# Designing a minibinder for a bacterial glycoside hydrolase

Target, a bacterial glycoside hydrolase or possibly one domain of it: MVKQENNKMKSRGKSVDKKREKAPEKTVEFTYTAPDAKKVFLAGEFNSWDTRSVPMKKDKKGVWKIKIKLTPGRYEYKFFADDVWVESLPGAEFSYNPFGSQNFIHWVK

Starting binder: SDAAKIAEIMAFLKEVDELLLKYLETSSPADRKKYLMEAQGPMMAIMGIIKSIKDPKSKENLEIVVKEPKEAVKKYLAQ

Backbone model:
Amino acid sequence: MVKQENNKMKSRGKSVDKKREKAPEKTVEFTYTAPDAKKVFLAGEFNSWDTRSVPMKKDKKGVWKIKIKLTPGRYEYKFFADDVWVESLPGAEFSYNPFGSQNFIHWVK
Amino acid sequence: SDAAKIAEIMAFLKEVDELLLKYLETSSPADRKKYLMEAQGPMMAIMGIIKSIKDPKSKENLEIVVKEPKEAVKKYLAQ
């Protein structure tokens, strides 16, 4: 609902139109099994591929987890584990990035 | 807007340049690998933002500007 810095004029009589058709965010959990990793981050389109801003937490079974909120859509992502990109997630859908490796794909319905 | 996206691309390019400079300046093999891995993030961000640039001339110019750092990262990764 927030407009950018220039404020909107008030819409007369069309308050129904004011309700912007934006799909609500959904809570999405990402997981990665790496019992021997010391640090794992989630990176992707949603955080501009920042390898530091989304730390994951490892559970007792060695599974790293994080929950983030995303609107419906297609998101490319990768895990960054111990200062190296994770290059294989068996069974995951992927596309090739400019460096010839795999970016993994998550669909939020 | 395209202008905001271009500014964001330039900030990421500065980050890539800084990481590549660190890569070139250090003799530690572990640190060289670390900086090179880290540079891929901002490069992927740049390439994603370029896809959303609406003005075709701006998009073409940006692809030219990012070519050298992209090829440098690819070359160093292959070593």
């Amino acid at each position: 609902m927030v407009k950018q810095e220039n404020n909107k004029m008030k819409s007369r009589g069309k308050s129904v139109d004011k309700k912007r058709e934006k799909a609500p965010e959904k809570t999405v959990e990402f997981t990665y099994t790496a019992p021997d990793a010391k640090k794992v981050f989630l990176a992707g389109e949603f955080n501009s591929w920042d390898t530091r801003s989304v730390p994951m937490k490892k559970d007792k079974k060695g599974v790293w987890k994080i929950k983030i909120k995303l609107t419906p859509g297609r998101y490319e992502y990768k895990f960054f584990a111990d200062d190296v990109w994770v290059e294989s997630l068996p069974g995951a859908e992927f596309s090739y990035n400019p460096f010839g490796s795999q970016n993994f794909i998550h669909w939020v319905k | 807007s395209d202008a905001a996206k271009i500014a964001e691309i330039m900030a990421f390019l500065k980050e890539v340049d800084e990481l590549l400079l660190k890569y070139l300046e250090t003799s530690s093999p572990a640190d060289r690998k670390k900086y090179l891995m880290e540079a891929q993030g901002p490069m992927m961000a740049i390439m994603g933002i370029i896809k959303s640039i609406k003005d075709p001339k701006s998009k073409e110019n940006l692809e030219i500007v990012v070519k050298e750092p992209k090829e440098a990262v690819k070359k160093y990764l292959a070593q």

Every structure and every effect on binding described here is a computational prediction, and none has been measured.

## Mutant 1: Q40E

Problem: Would the Q40E mutant be predicted to bind the target less well than its parent, the starting binder?

Solution: Yes, far less well. In the parent, Gln40 on the binder's second helix lies against the target's Trp85 and Phe99. With glutamate there, the binder cannot be placed on the target reliably. The two side chains are nearly the same shape, so charge is the likely cause: a carboxylate is costly to pull out of water, and aromatic rings offer little in return. The parent stays.

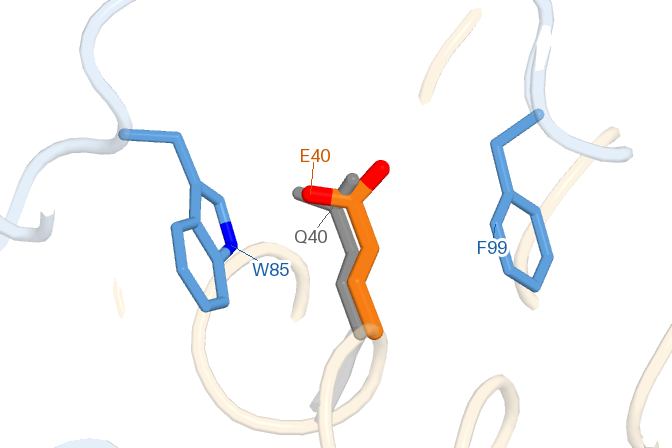
Q40E near the target's Trp85 and Phe99, with the old side chain in gray, the new one in orange and target residues in blue. Only one of the repeated predictions is pictured each time, with dashes for its possible hydrogen bonds; some don't hold up in repeat predictions, and the text doesn't count them.

## Mutant 2: A45M

Problem: Is any binding penalty expected from A45M?

Solution: Yes, a large one. The binder's Ala45, also on helix 2, rests its methyl group on Ser48 in a target loop. The methionine mutant has no convincing bound arrangement. A plausible reading is that helix and loop approach too closely here to admit a long side chain, even a flexible one. The mutation is dropped.

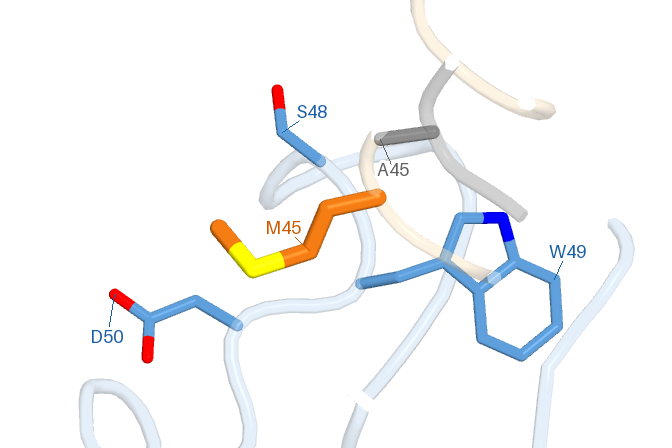
A45M beside the target's Ser48, Trp49 and Asp50.

## Mutant 3: M37F/M47Q

Problem: Gain, loss or no change in predicted binding from M37F/M47Q?

Solution: A large loss. Both positions are on the binder's helix 2. Met37 touches the target's Phe80, Val84 and Trp85 and makes a backbone hydrogen bond to Trp85, while Met47 lies on the target's Pro98. The double mutant yields no trustworthy complex. A rigid ring might crowd the first site, and a polar amide might suit the proline poorly, but the two effects cannot be separated. Neither mutation is kept.

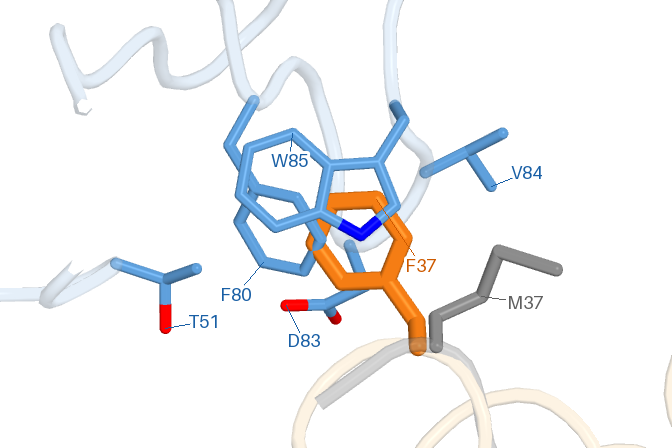
M37F, with the mutant laid onto the parent's pose, near the target's Phe80, Val84 and Trp85.

## Mutant 4: A45L

Problem: Does A45L weaken or strengthen the modelled association of the binder with the target?

Solution: It weakens it greatly. The binder's Ala45 fits against the target's Ser48, whereas leucine leaves the binding position uncertain. Leucine is comfortable in helices, so its bulk is a likelier cause than any dislike of the backbone shape. A more hydrophobic side chain is useful only where there is room for it. The parent is unchanged.

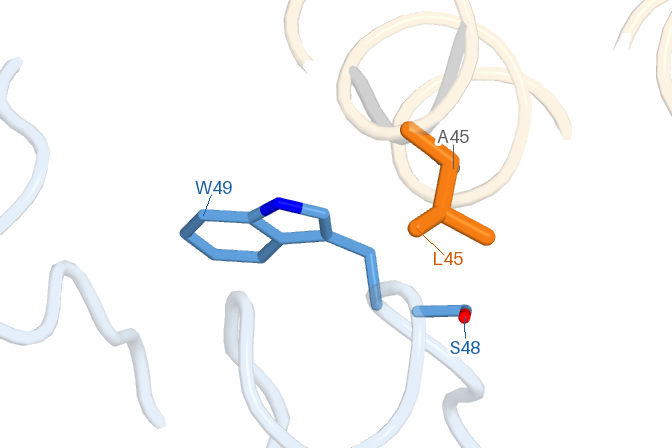
A45L, superimposed on the parent's pose, next to the target's Ser48 and Trp49.

## Mutant 5: G41T

Problem: Can you tell whether the G41T mutant gains or loses predicted affinity for the target?

Solution: It loses a great deal. Gly41, on the binder's helix 2, only grazes the target's Ser48, Trp49 and Trp85, and with threonine no dependable complex emerges. Such light contact can look like a gap waiting to be filled, but the absence of a side chain may be what lets the helix come close. Threonine also branches at its beta carbon, which helices tolerate poorly. Gly41 remains.

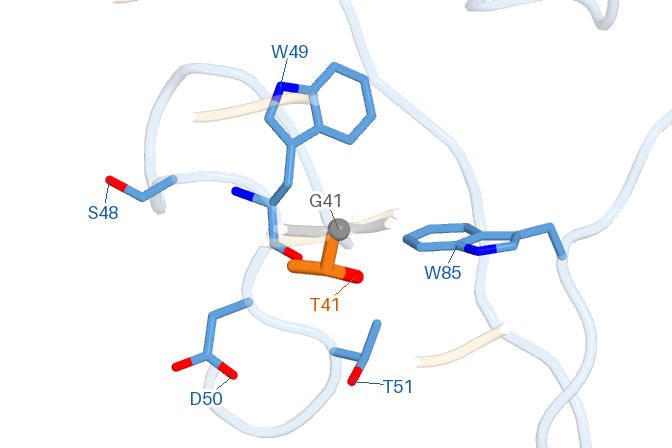
G41T, overlaid on the parent's pose, among target residues including Ser48, Trp49 and Trp85.

## Mutant 6: A45I

Problem: Does I in place of A at position 45, the A45I mutation, damage predicted binding to the target?

Solution: It does, severely. Swapping the binder's Ala45, which sits on the target's Ser48, for isoleucine again leaves no credible bound position. Methionine, leucine and isoleucine differ in branching and flexibility yet fare alike, which points to their shared excess of size. The starting binder remains the parent.

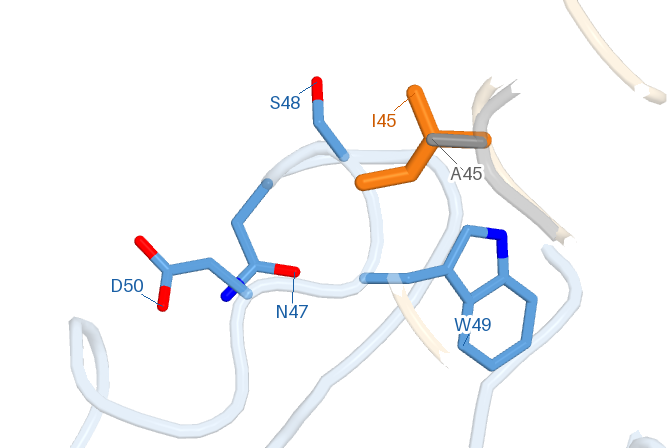
A45I, placed on the parent's pose, alongside the target's Asn47, Ser48, Trp49 and Asp50.

## Mutant 7: M37A

Problem: Would the M37A mutant be expected to bind the target less well than the parent?

Solution: No, it is predicted to bind better. The binder's Ala37 gives up the packing that methionine had with the target's Val84 and Trp85, but it still touches Phe80 and keeps the backbone hydrogen bond to Trp85.

Lost packing does not in itself explain a gain. Perhaps the short side chain lets the helix settle more easily against the target, while the hydrogen bond needs only main-chain atoms. That would be consistent with the result for M37F/M47Q, although two mutations were involved there. The M37A mutant becomes the parent.

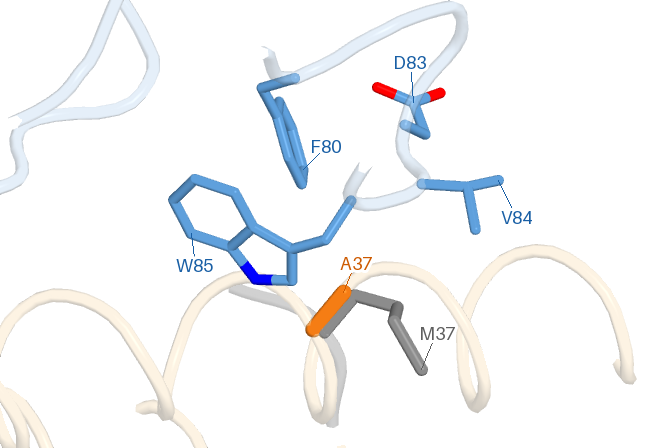
M37A near the target's Phe80, Asp83, Val84 and Trp85.

## Mutant 8: A45L

Problem: Is there any predicted binding penalty from A45L in the parent that carries Ala37?

Solution: Yes, a heavy one. The binder's Ala45 still meets the target's Ser48, and leucine once more leaves the complex poorly defined. Trimming position 37, about two helical turns away, apparently makes no room here. The parent keeps Ala45.

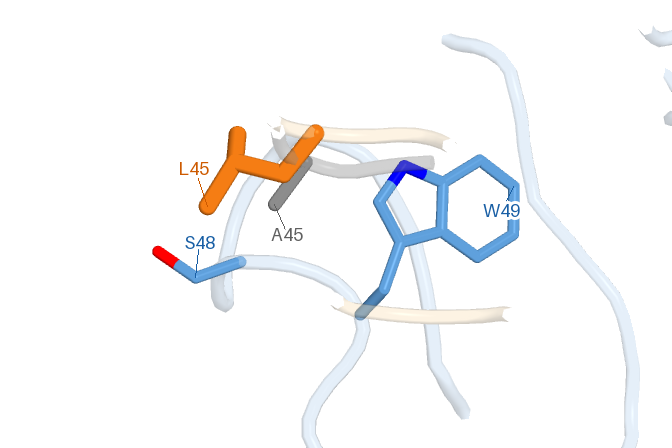
A45L in the Ala37 background, beside the target's Ser48 and Trp49.

## Mutant 9: K70P

Problem: Is the computed effect of K70P on binding a gain, a loss or no change?

Solution: A large loss. Lys70, on the binder's third helix, only brushes the target's Pro98 and Phe99, and proline makes no consistent contact at all. The effects reach further: the binder's Val73 and Lys74 come off Phe99, and its Met44 leaves the target's Asn97, although its Gln40 picks up the target's Trp85.

Proline lacks the backbone amide hydrogen used in helical hydrogen bonding, so it probably distorts helix 3 and displaces its neighbors. A residue with little direct contact can still support those that have more. The mutation is discarded.

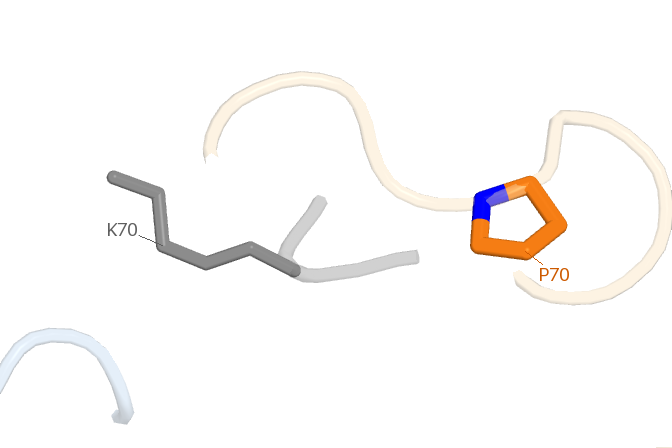
K70P, with the parent laid onto the mutant's pose and no target residue close enough to be drawn.

## Mutant 10: F12I

Problem: Is F12I predicted to weaken or strengthen the binder's association with the target?

Solution: It weakens it, though less drastically than the earlier losses. Phe12 reaches from the binder's first helix to the target's Ser48, and isoleucine makes no lasting contact with the target. The shorter side chain probably cannot span the distance. The same serine thus seems to suit a large residue at binder position 12 and a small one at 45. Phe12 stays.

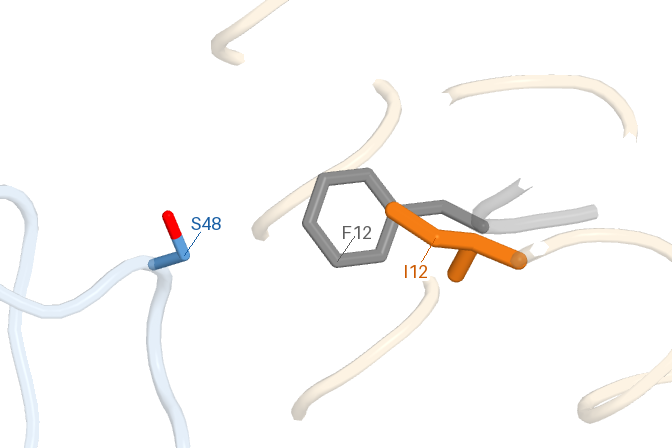
F12I shown with the target's Ser48.

## Mutant 11: K34L/Q40M

Problem: Does the K34L/Q40M mutant gain or lose affinity for the target in the prediction?

Solution: It gains affinity. On the binder's helix 2, Lys34 lies against the target's Asp83 but also brings its positive charge close to the target's Arg52. Leu34 keeps the Asp83 contact without that like-charge pairing. Gln40 rests on the target's Phe99 in this parent, whereas Met40 covers both Trp85 and Phe99. The binder's Lys70 now settles onto Phe99 too.

Relief of repulsion could help, as could a flexible, nonpolar side chain against the aromatic rings, where glutamate fared so badly. Since the mutations arrive together, neither can claim the credit alone. Both pass into the new parent.

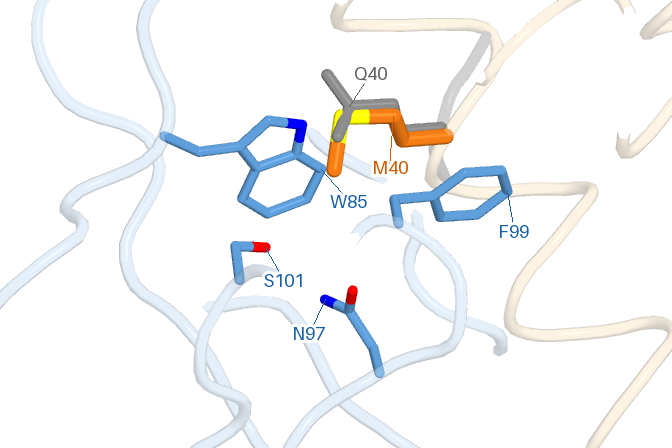
Q40M near the target's Trp85, Asn97, Phe99 and Ser101.

## Mutant 12: A45G

Problem: Does A45G damage modelled binding to the target?

Solution: It does; predicted binding suffers badly. Where the binder's Ala45 sits firmly on the target's Ser48, glycine only skims Ser48 and Trp49. The binder's Met44 gains contact with the target's Phe99, but this does not compensate. Removing the methyl group probably costs both a snug fit and some helix stability. With the larger replacements also losing, position 45 appears to have a narrow size preference. The parent stands.

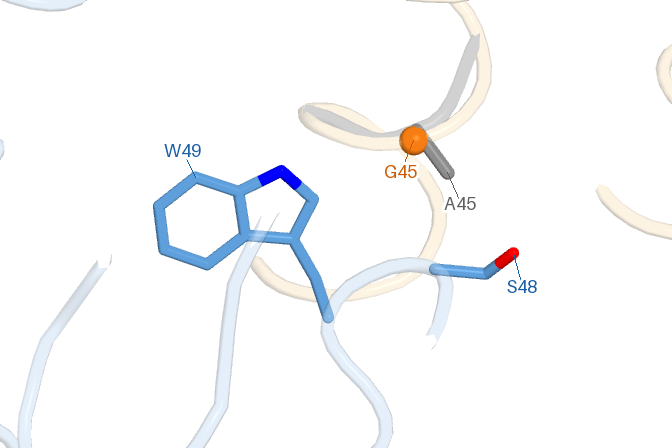
A45G next to the target's Ser48 and Trp49.

## Mutant 13: M44H/A45G

Problem: Would the M44H/A45G mutant bind less well than the parent in the model?

Solution: Yes, much less well. In the parent's helix 2, Met44 nestles against the target's Trp49, Trp85 and Asn97, and Ala45 against its Ser48. The double mutant cannot be positioned with any confidence. Histidine is stiffer and more polar than methionine and may fit poorly among the tryptophans. However, A45G alone already causes a large predicted loss, so histidine's share is unknown. Both mutations are set aside.

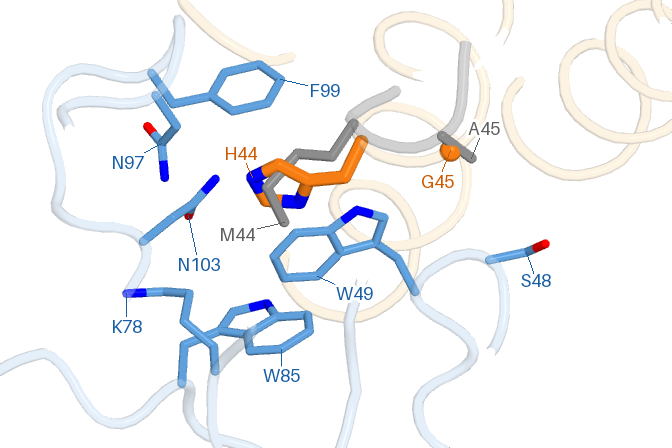
M44H/A45G among target residues including Ser48, Trp49, Trp85, Asn97 and Phe99.

## Mutant 14: M44V

Problem: Any computed binding penalty from M44V?

Solution: Yes, a steep one. The binder's Val44 keeps methionine's contacts with the target's Trp49 and Asn97 but trades Trp85 for Phe99. Elsewhere, the binder's Ala45 loses the target's Ser48, and its Lys70 loses Phe99. Valine is hydrophobic but short and beta-branched, so it probably cannot fill the same space without the binder shifting. Met44 is retained.

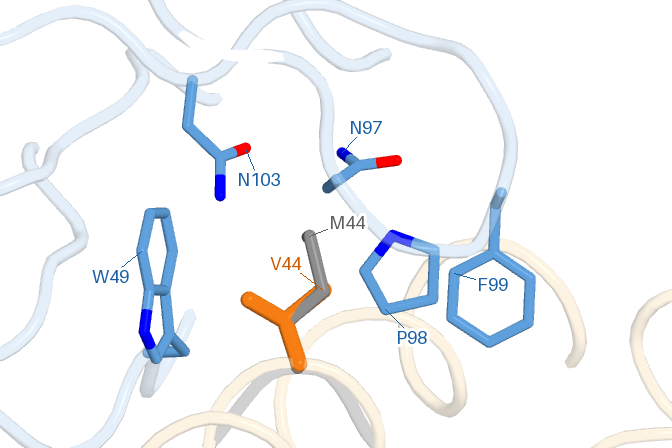
M44V, with the parent laid onto the mutant's pose, near the target's Trp49, Asn97, Pro98 and Phe99.

## Mutant 15: M47L

Problem: Should we expect a gain, a loss or no change from M47L?

Solution: Essentially no change in predicted binding. The binder's Met47 touches the target's Pro98 and Phe99. Leu47 holds only Pro98, while the binder's Met44 takes up contact with Phe99. Leucine resembles methionine in size and hydrophobicity, and the rearranged packing may roughly balance out. With no clear advantage, the mutation is not carried forward.

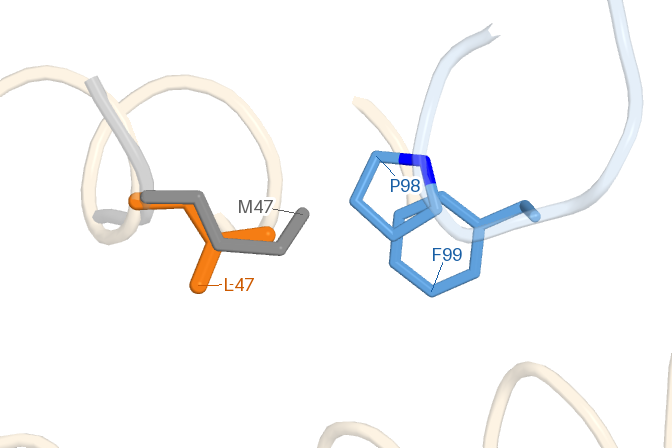
M47L beside the target's Pro98 and Phe99.

## Mutant 16: E38L

Problem: Does E38L weaken or strengthen the predicted association with the target?

Solution: It strengthens it. Glu38, on the binder's helix 2, makes only glancing contact with the target's Thr51 and Phe80, whereas Leu38 packs against Phe80 on a target strand. A nonpolar side chain is a natural partner for that ring. Removing the negative charge may also help, since in the starting complex Glu38 lies near the target's Asp83. This mutant becomes the parent.

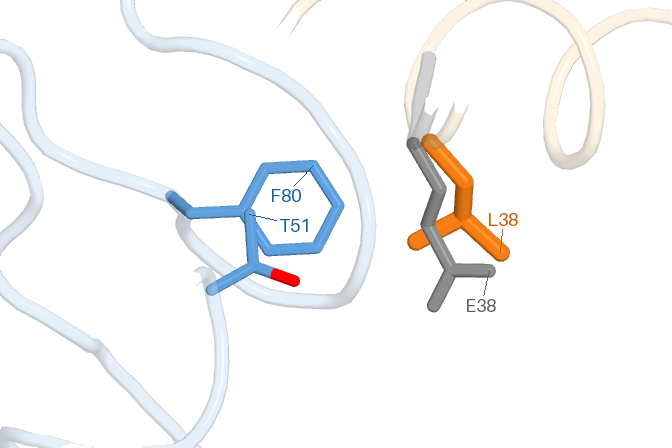
E38L near the target's Thr51 and Phe80.

## The best design

The best design carries K34L/M37A/E38L/Q40M, all on helix 2. It is predicted to bind far better than the starting binder, and its interface is modelled with confidence.

Final sequence: SDAAKIAEIMAFLKEVDELLLKYLETSSPADRKLYLALAMGPMMAIMGIIKSIKDPKSKENLEIVVKEPKEAVKKYLAQ

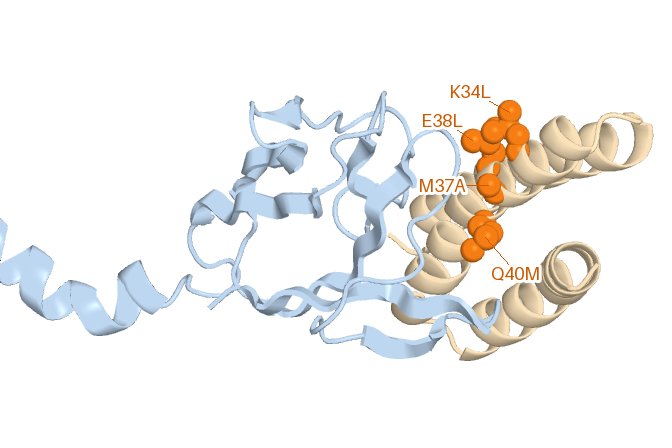
The whole final complex, with the target in pale blue, the binder in pale orange and side chains that differ from the start as orange spheres.

## What this target wants

The predictions favor a binder whose helix 2 lays mostly nonpolar side chains over the target's aromatic residues. Leucine at binder position 38 suits the target's Phe80, and Met44 supplies a long, flexible chain for its Trp49 and Asn97. Met40 against the target's Trp85 and Phe99 and Leu34 against its Asp83 are favored as a pair. Binder position 47, over the target's Pro98, accepts methionine or leucine.

Small residues appear just as important. The predictions favor binder Ala37, which touches Phe80 and keeps the backbone hydrogen bond to Trp85, along with Gly41 and with Ala45 against the target's Ser48. From helix 1, Phe12 provides the reach to that same serine. The target's Phe99 is further enclosed by the binder's Met43 and Met47 and by Lys70, Val73, Lys74 and Leu77 on helix 3.

The predictions argue against a negative charge at binder position 40, threonine at 41, a short branched side chain at 12 or 44, either bulk or glycine at 45, and proline at 70.